The target is the regulatory protein RecX from a Bacteroidota bacterium.

Target sequence: MIDKKKKAPLLYAEALVKARRWCALQERSHSELKEKLFSWEVKYKDIQQIISDLIEEGFLSEERFAKSFAGGKFRIKHWGKNKITQQLQRKGVSEKNIETGLKEIDNNDYRKTIKKLIQKKLPSLKSFSDFNKKGKLSQYLALKGFEIDLVWDVIREELGE

Starting minibinder: MLSEEEREELIFFVLENLNFFARMLERVLSRLAEKESGSSSKDFFDFSDDDFDDFGNLNFYDFFDDDESFEERISFLLSQMIQYSELLLRLMR

The predicted pose of the binder on its target:
Amino acid sequence: MIDKKKKAPLLYAEALVKARRWCALQERSHSELKEKLFSWEVKYKDIQQIISDLIEEGFLSEERFAKSFAGGKFRIKHWGKNKITQQLQRKGVSEKNIETGLKEIDNNDYRKTIKKLIQKKLPSLKSFSDFNKKGKLSQYLALKGFEIDLVWDVIREELGE
Amino acid sequence: MLSEEEREELIFFVLENLNFFARMLERVLSRLAEKESGSSSKDFFDFSDDDFDDFGNLNFYDFFDDDESFEERISFLLSQMIQYSELLLRLMR
């Protein structure tokens, strides 16, 4: 008796077509594609070959993913480089590609964003002493992933020290 | 090279941030426990008064994006705590 409900791992050719379409929608990490192929119940032995095929075809690039991720998280979410780096590391991106991705963030734009976030936050901190404002600003910026030494320098500049 | 006054101020910032990360981690872990249990937990983990003082009018939900998993949030906070602890050790030399 054939069990129609349980017998359909995706054929290799069908998995390739789905994977190409999915990668065409946006840049993907190798780990994201691997997890997606698992979710489609693609056979484990086929997953590595599918990833290799997509790399050869240009649908998958760790360098492009790192650049897109870093630029997007900085521009849209205002993440600092520490948070971007940690998240790229979790996704299995190499240190070399992380470095390349972070170069998408212009140093002047980076510093200007820290200043803008400080200025946006200051009105909500008016009741605090100058010392306590600095502490609260550092906590806010550090949690967004900005480097503490740069944060400290920019806070001192903005608050007149 | 930092002056002694500058070094002491930076040590204070690092300590304040370590304490902040620890409290944020506790909050994230509490939310994770709430979600996994499926209980109504709004009152059980109410940090509203302490959260306000600790977060400086920052809403807890503003610290993380909606698309971040609990594991991603925990991992980031732990990474920050390690990095800041290493910096603290360097500053105390």

All structures and binding outcomes here are predictions, with no affinity measurements behind them.

The first variant combined the binder swaps F13->M, D54->E and E71->W, and predicted affinity was essentially unchanged. In helix 1, F13 had rested against the target's K134, S138 and W152; the flexible methionine kept the latter two and reached I148. E54 in helix 2 preserved a backbone hydrogen bond to target K136, and W71 in helix 3 found no lasting partner. The starting design remained the running best.

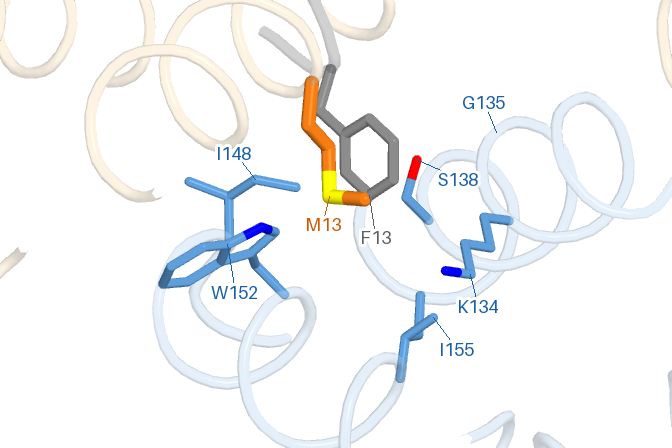
F13->M near target K134, S138, I148 and W152, with the old side chain gray, the new one orange and target residues blue. The close-ups each come from a single predicted structure, whose polar contacts are dashed; the text follows the consensus of the predictions, so the two can differ.

F12->Q, F13->I and Q83->L were together predicted to be harmless, and were not kept. In helix 1, glutamine still met the target's F131, while isoleucine only grazed S138, I148 and W152. Leucine in helix 3 gave up a hydrogen bond to target N82. Neither the two aromatic rings nor that bond appeared essential.

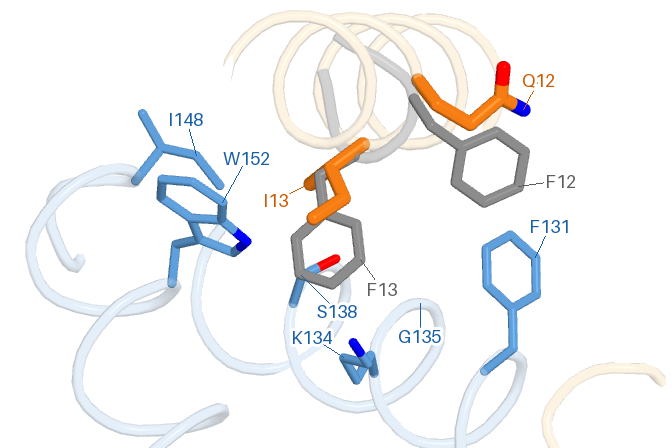
F13->I and F12->Q beside target F131, K134, S138 and W152.

With F55->E, E68->T and Q83->H, predicted affinity fell sharply, and no reliable complex could be modelled. F55 in helix 2 had only brushed the target, but the binder's loop residue E68 had lain against target W79 and formed a salt bridge with K83. Threonine cannot supply that charge, a possible cause, though there were no new contacts to judge by.

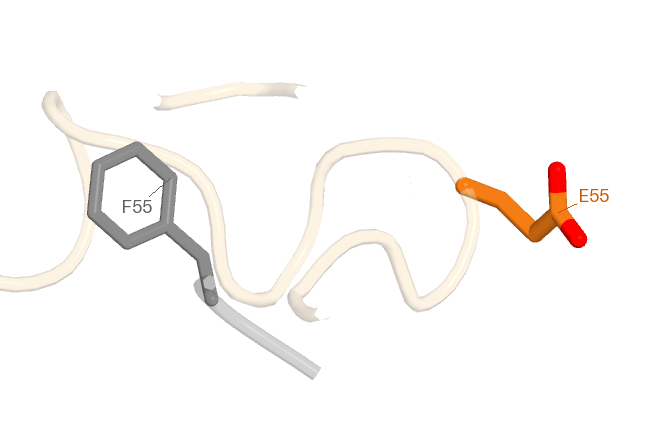
F55->E, with the variant laid onto the earlier pose and no target residue near enough to draw.

The swaps F55->M, L58->N and E68->K were predicted to impair binding. Neither new helix 2 residue held a contact, so L58's packing against the target's K121 and Y140 was gone. K68 lost the salt bridge to target K83, and placing one lysine near another probably added to the cost.

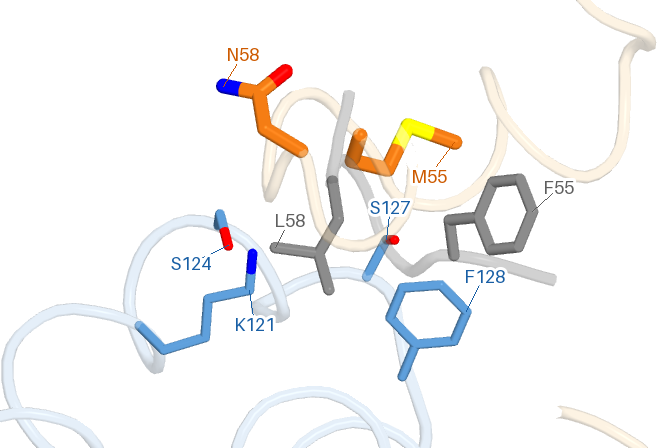
F55->M and L58->N near target K121, S124 and F128, with the old binder laid onto the new pose.

For N57->L, D67->I and E68->K, predicted affinity was much lower. Leucine in helix 2 could not replace N57's hydrogen bond to the backbone of target S124. In the loop, I67 reached the target's K83, but K68 came away from the surface. Trading two acids for a hydrophobe and a base likely suited this lysine-rich region poorly.

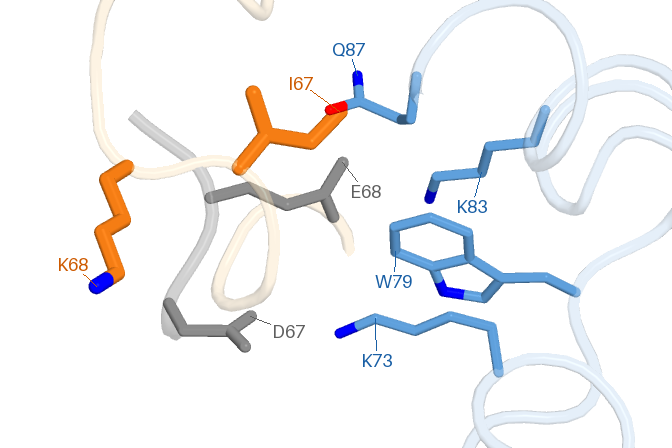
E68->K and D67->I near target K73, W79, K83 and Q87.

Three helix 3 swaps, E71->A, E72->R and S75->T, were predicted to be very harmful. E71 had contributed little, but R72 brought a positive charge close to the target's R90, and T75 lost serine's hydrogen bond to target Q86. The binder's E68 also lost its salt bridge. Charge repulsion was a plausible cause, although no swap was tested alone.

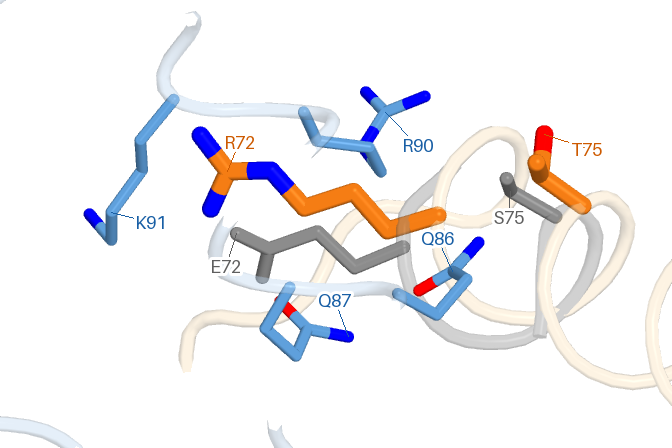
E72->R and S75->T facing target Q86, Q87 and R90.

M24->S, G56->Y and F76->L brought a large decrease in predicted affinity. Both M24 in helix 1 and F76 in helix 3 had covered the target's L143. Serine made no stable contact, and leucine retained only target K83, losing Q86 as well. Y56 in helix 2 found no partner. Stripping nonpolar cover from L143 may explain the decline.

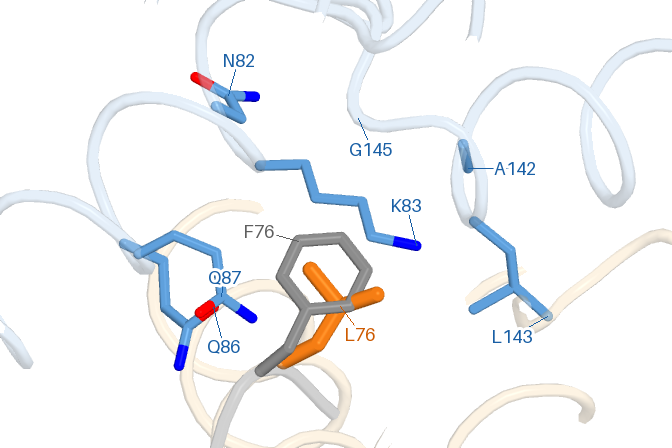
F76->L among target K83, Q86 and L143.

After F13->I, N59->L and E72->D, predicted affinity increased. I13 again touched the target only lightly. In helix 2, N59 had lacked a partner, whereas leucine settled against the target's Q139 and Y140. D72 kept its contact with target Q87 and added a salt bridge to R90. Nearby, the binder's D53 paired with target K136 and its F55 met S124 and L125, while its L58 disengaged. Since I13 had already appeared in a neutral variant, the new packing and charge pairs seemed likelier sources of the gain. This became the running best.

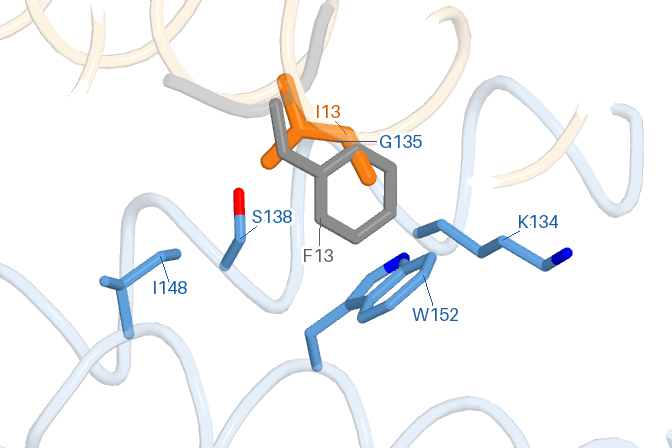
F13->I beside target S138, I148 and W152.

The combination L10->W, F76->S and L77->Y was predicted to impair binding severely. W10 in helix 1 still met the target's W152, and Y77 in helix 3 made firmer contact with L143. S76, however, lost phenylalanine's contacts with target K83, L143 and G145. As with leucine earlier, the result suggested that this position needed a broad ring.

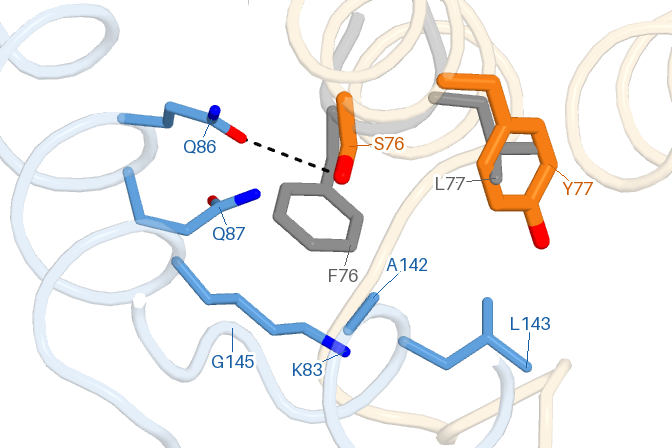
F76->S and L77->Y near target K83, Q86, L143 and G145.

Predicted affinity was lower with I13->F, F21->W and D66->S. F13 regained its original contacts, and W21 in helix 1 touched the target's A142 as phenylalanine had. In the loop, S66 lost aspartate's hydrogen bond to target W79 and salt bridge to K83. That was the most visible loss, but it could not be separated from the added bulk in helix 1.

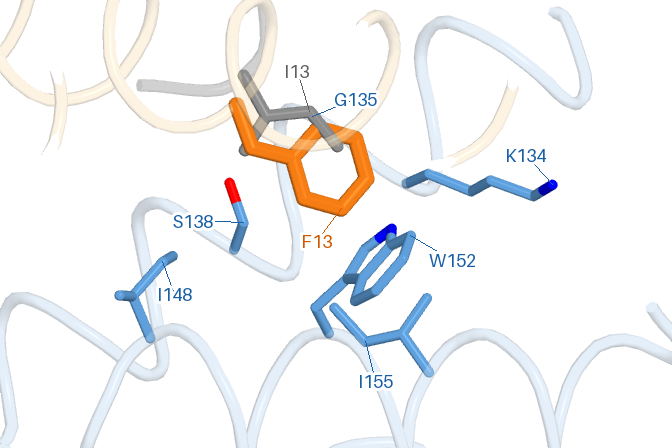
I13->F beside target K134, S138 and W152.

F55->M, F63->G and Y84->A left predicted affinity about level, so the running best stood. M55 released the target's K121, S124, L125 and K136, and A84 in helix 3 only skimmed I148. G63 in helix 2 exchanged contact with target L143 for a backbone hydrogen bond to K83. The binder's F64 moved onto L143, perhaps compensating.

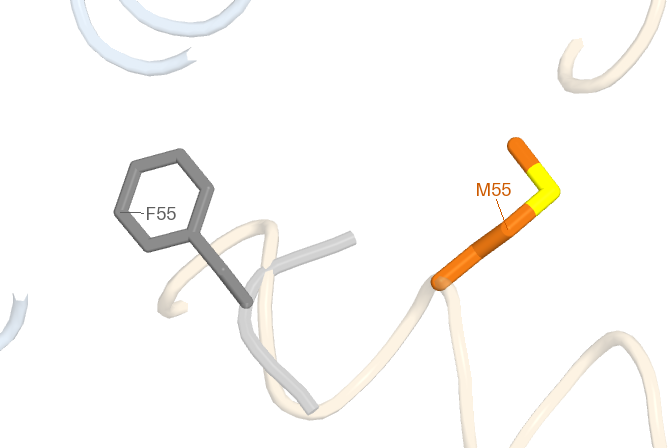
F55->M, with the old binder laid onto the new pose and no target residue within drawing range.

The variant carrying F12->I, E68->K and Q83->N had far lower predicted affinity and yielded no trustworthy bound structure. Binder positions 12 and 83, facing the target's F131 and N82, had tolerated other swaps. Suspicion therefore fell again on reversing the charge opposite target K83.

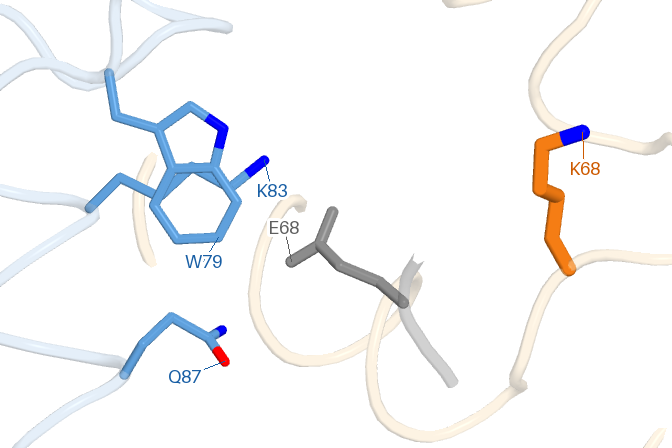
E68->K near target W79, K83 and Q87, with the variant laid onto the earlier pose.

With I13->V, D53->E and E68->R, predicted affinity decreased. V13 fitted against the target's I148 and W152, but the longer loop residue E53 lost the salt bridge to K136. R68 lay along target W79 and Q87 without pairing with K83, suggesting that contact alone could not substitute for negative charge. Helix 1 also lost contacts with target W152 and K134.

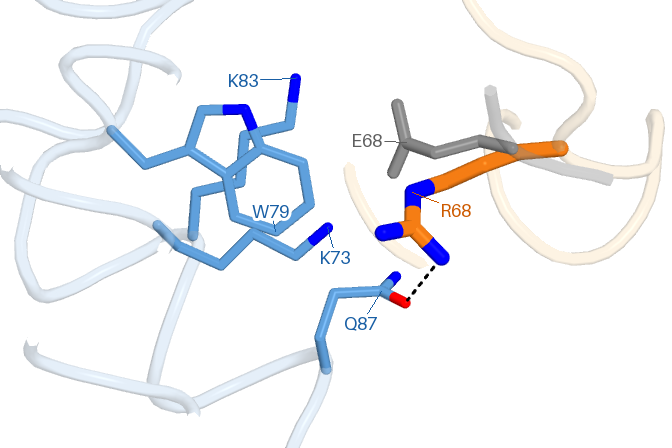
E68->R near target W79, K83 and Q87.

F20->A, D66->I and S79->T were predicted to be harmless and were not carried forward. A20 in helix 1 kept the target's Q139 but no longer reached L143, and T79 in helix 3 met Q86 as serine had. I66 gave up its bonds to target W79 and K83, so losing D66 was probably not the whole explanation for the earlier decline with serine.

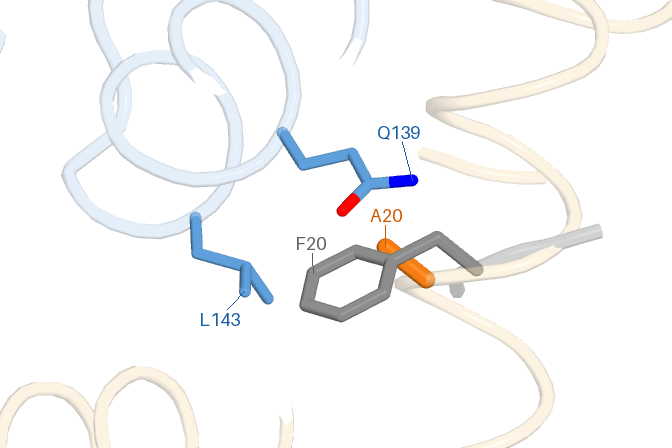
F20->A opposite target Q139 and L143.

The swaps N17->I, F20->I and S75->A were predicted to improve binding. In helix 1, I17 exchanged a hydrogen bond to the target's S138 for nonpolar contact with S138 and A142, while I20 retained Q139 and L143. A75 stayed against target R90 without serine's bond to Q86. The binder's Q80 and Q83 also lost hydrogen bonds, but its L10 and F12 gained contacts with target I148 and G135. Closer hydrophobic packing along helix 1 may have outweighed the polar losses. All three swaps entered the running best.

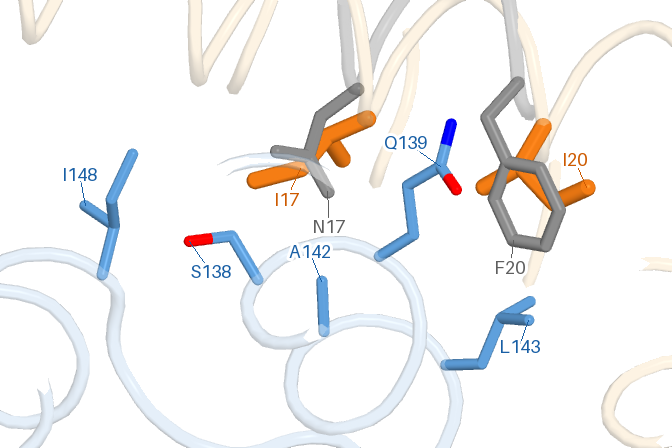
N17->I and F20->I along target S138, Q139, A142 and L143.

Predicted affinity hardly moved with E16->M, F47->K and F63->V, and the running best was retained. M16 in helix 1 preserved contact with the target's G135 and Q139, losing only a side-chain hydrogen bond. Loop position 47 stayed out of the interface. V63 still covered target L143 and also reached Y140, so a smaller hydrophobe seemed adequate.

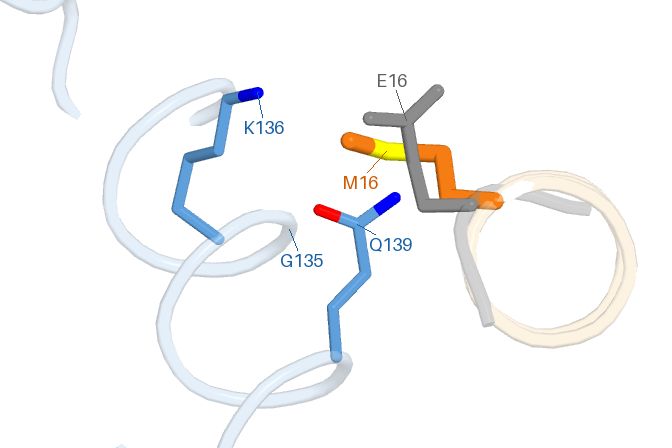
E16->M beside target G135, K136 and Q139.

F21->K, D72->H and A75->D were predicted to be strongly harmful, and the modelled complex was too uncertain to interpret. Lysine replaced a ring that had covered the target's A142 and L143, histidine removed the acid paired with R90, and aspartate added one at another position beside that arginine. Burying a lysine or losing the established salt bridge could each have been costly.

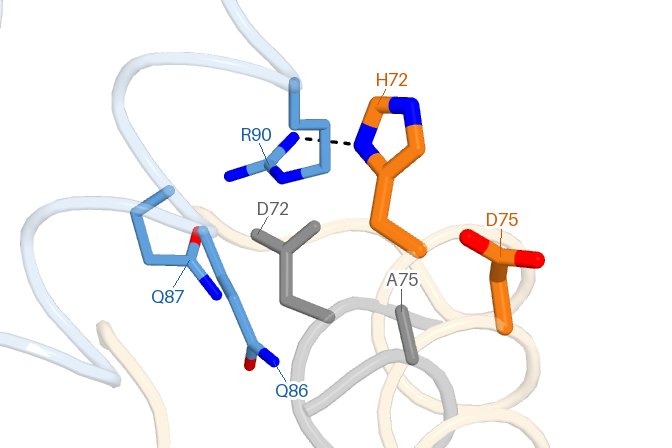
D72->H and A75->D near target Q86, Q87 and R90.

E9->P, D62->V and A75->S lowered predicted affinity greatly. E9 had formed a salt bridge with the target's K134 and a hydrogen bond with W152; proline touched only F131. The binder's L2 and E6 also left W152, and E6 lost its pairing with target R156, perhaps because proline distorted helix 1. V62 in helix 2 lost a salt bridge to target K144. S75 restored the hydrogen bond to Q86, which did not offset these losses.

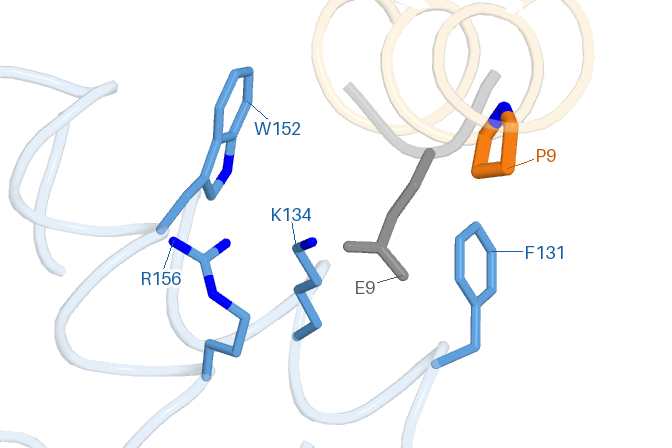
E9->P near target F131, K134, W152 and R156.

The best design overall carried F13->I, N17->I, F20->I, N59->L, E72->D and S75->A. Its predicted affinity was far higher than that of the start, and its interface was modelled with confidence.

Final minibinder: MLSEEEREELIFIVLEILNIFARMLERVLSRLAEKESGSSSKDFFDFSDDDFDDFGNLLFYDFFDDDESFEDRIAFLLSQMIQYSELLLRLMR

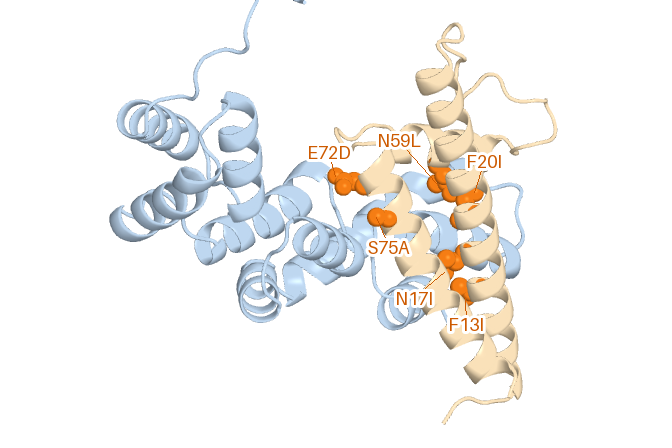
The whole final complex, with the target pale blue, the binder pale orange and side chains that differ from the start as orange spheres.

The predictions favor a hydrophobic center bordered by acids, although swaps always came in groups and individual roles remain inferred. The target's stretch from S138 to L143 was best served by isoleucines at binder positions 17 and 20, leucine at 59, and the retained F21, M24 and F76. An unbroken helix 1 carried L2, L10 and I13 to target W152. At the border, the strongest case for an acid was at binder positions 68 and 72, facing target K83 and R90, with small alanine at 75 alongside. Binder E6, E9, D53 and D62 supplied further pairs with target R156, K134, K136 and K144. Positions 12, 13, 16, 55, 63 and 84 on the binder were more forgiving. The predictions argue against positive charge at 68 or 72, a smaller side chain at 76, polar replacements at 21 or 24, and proline within helix 1.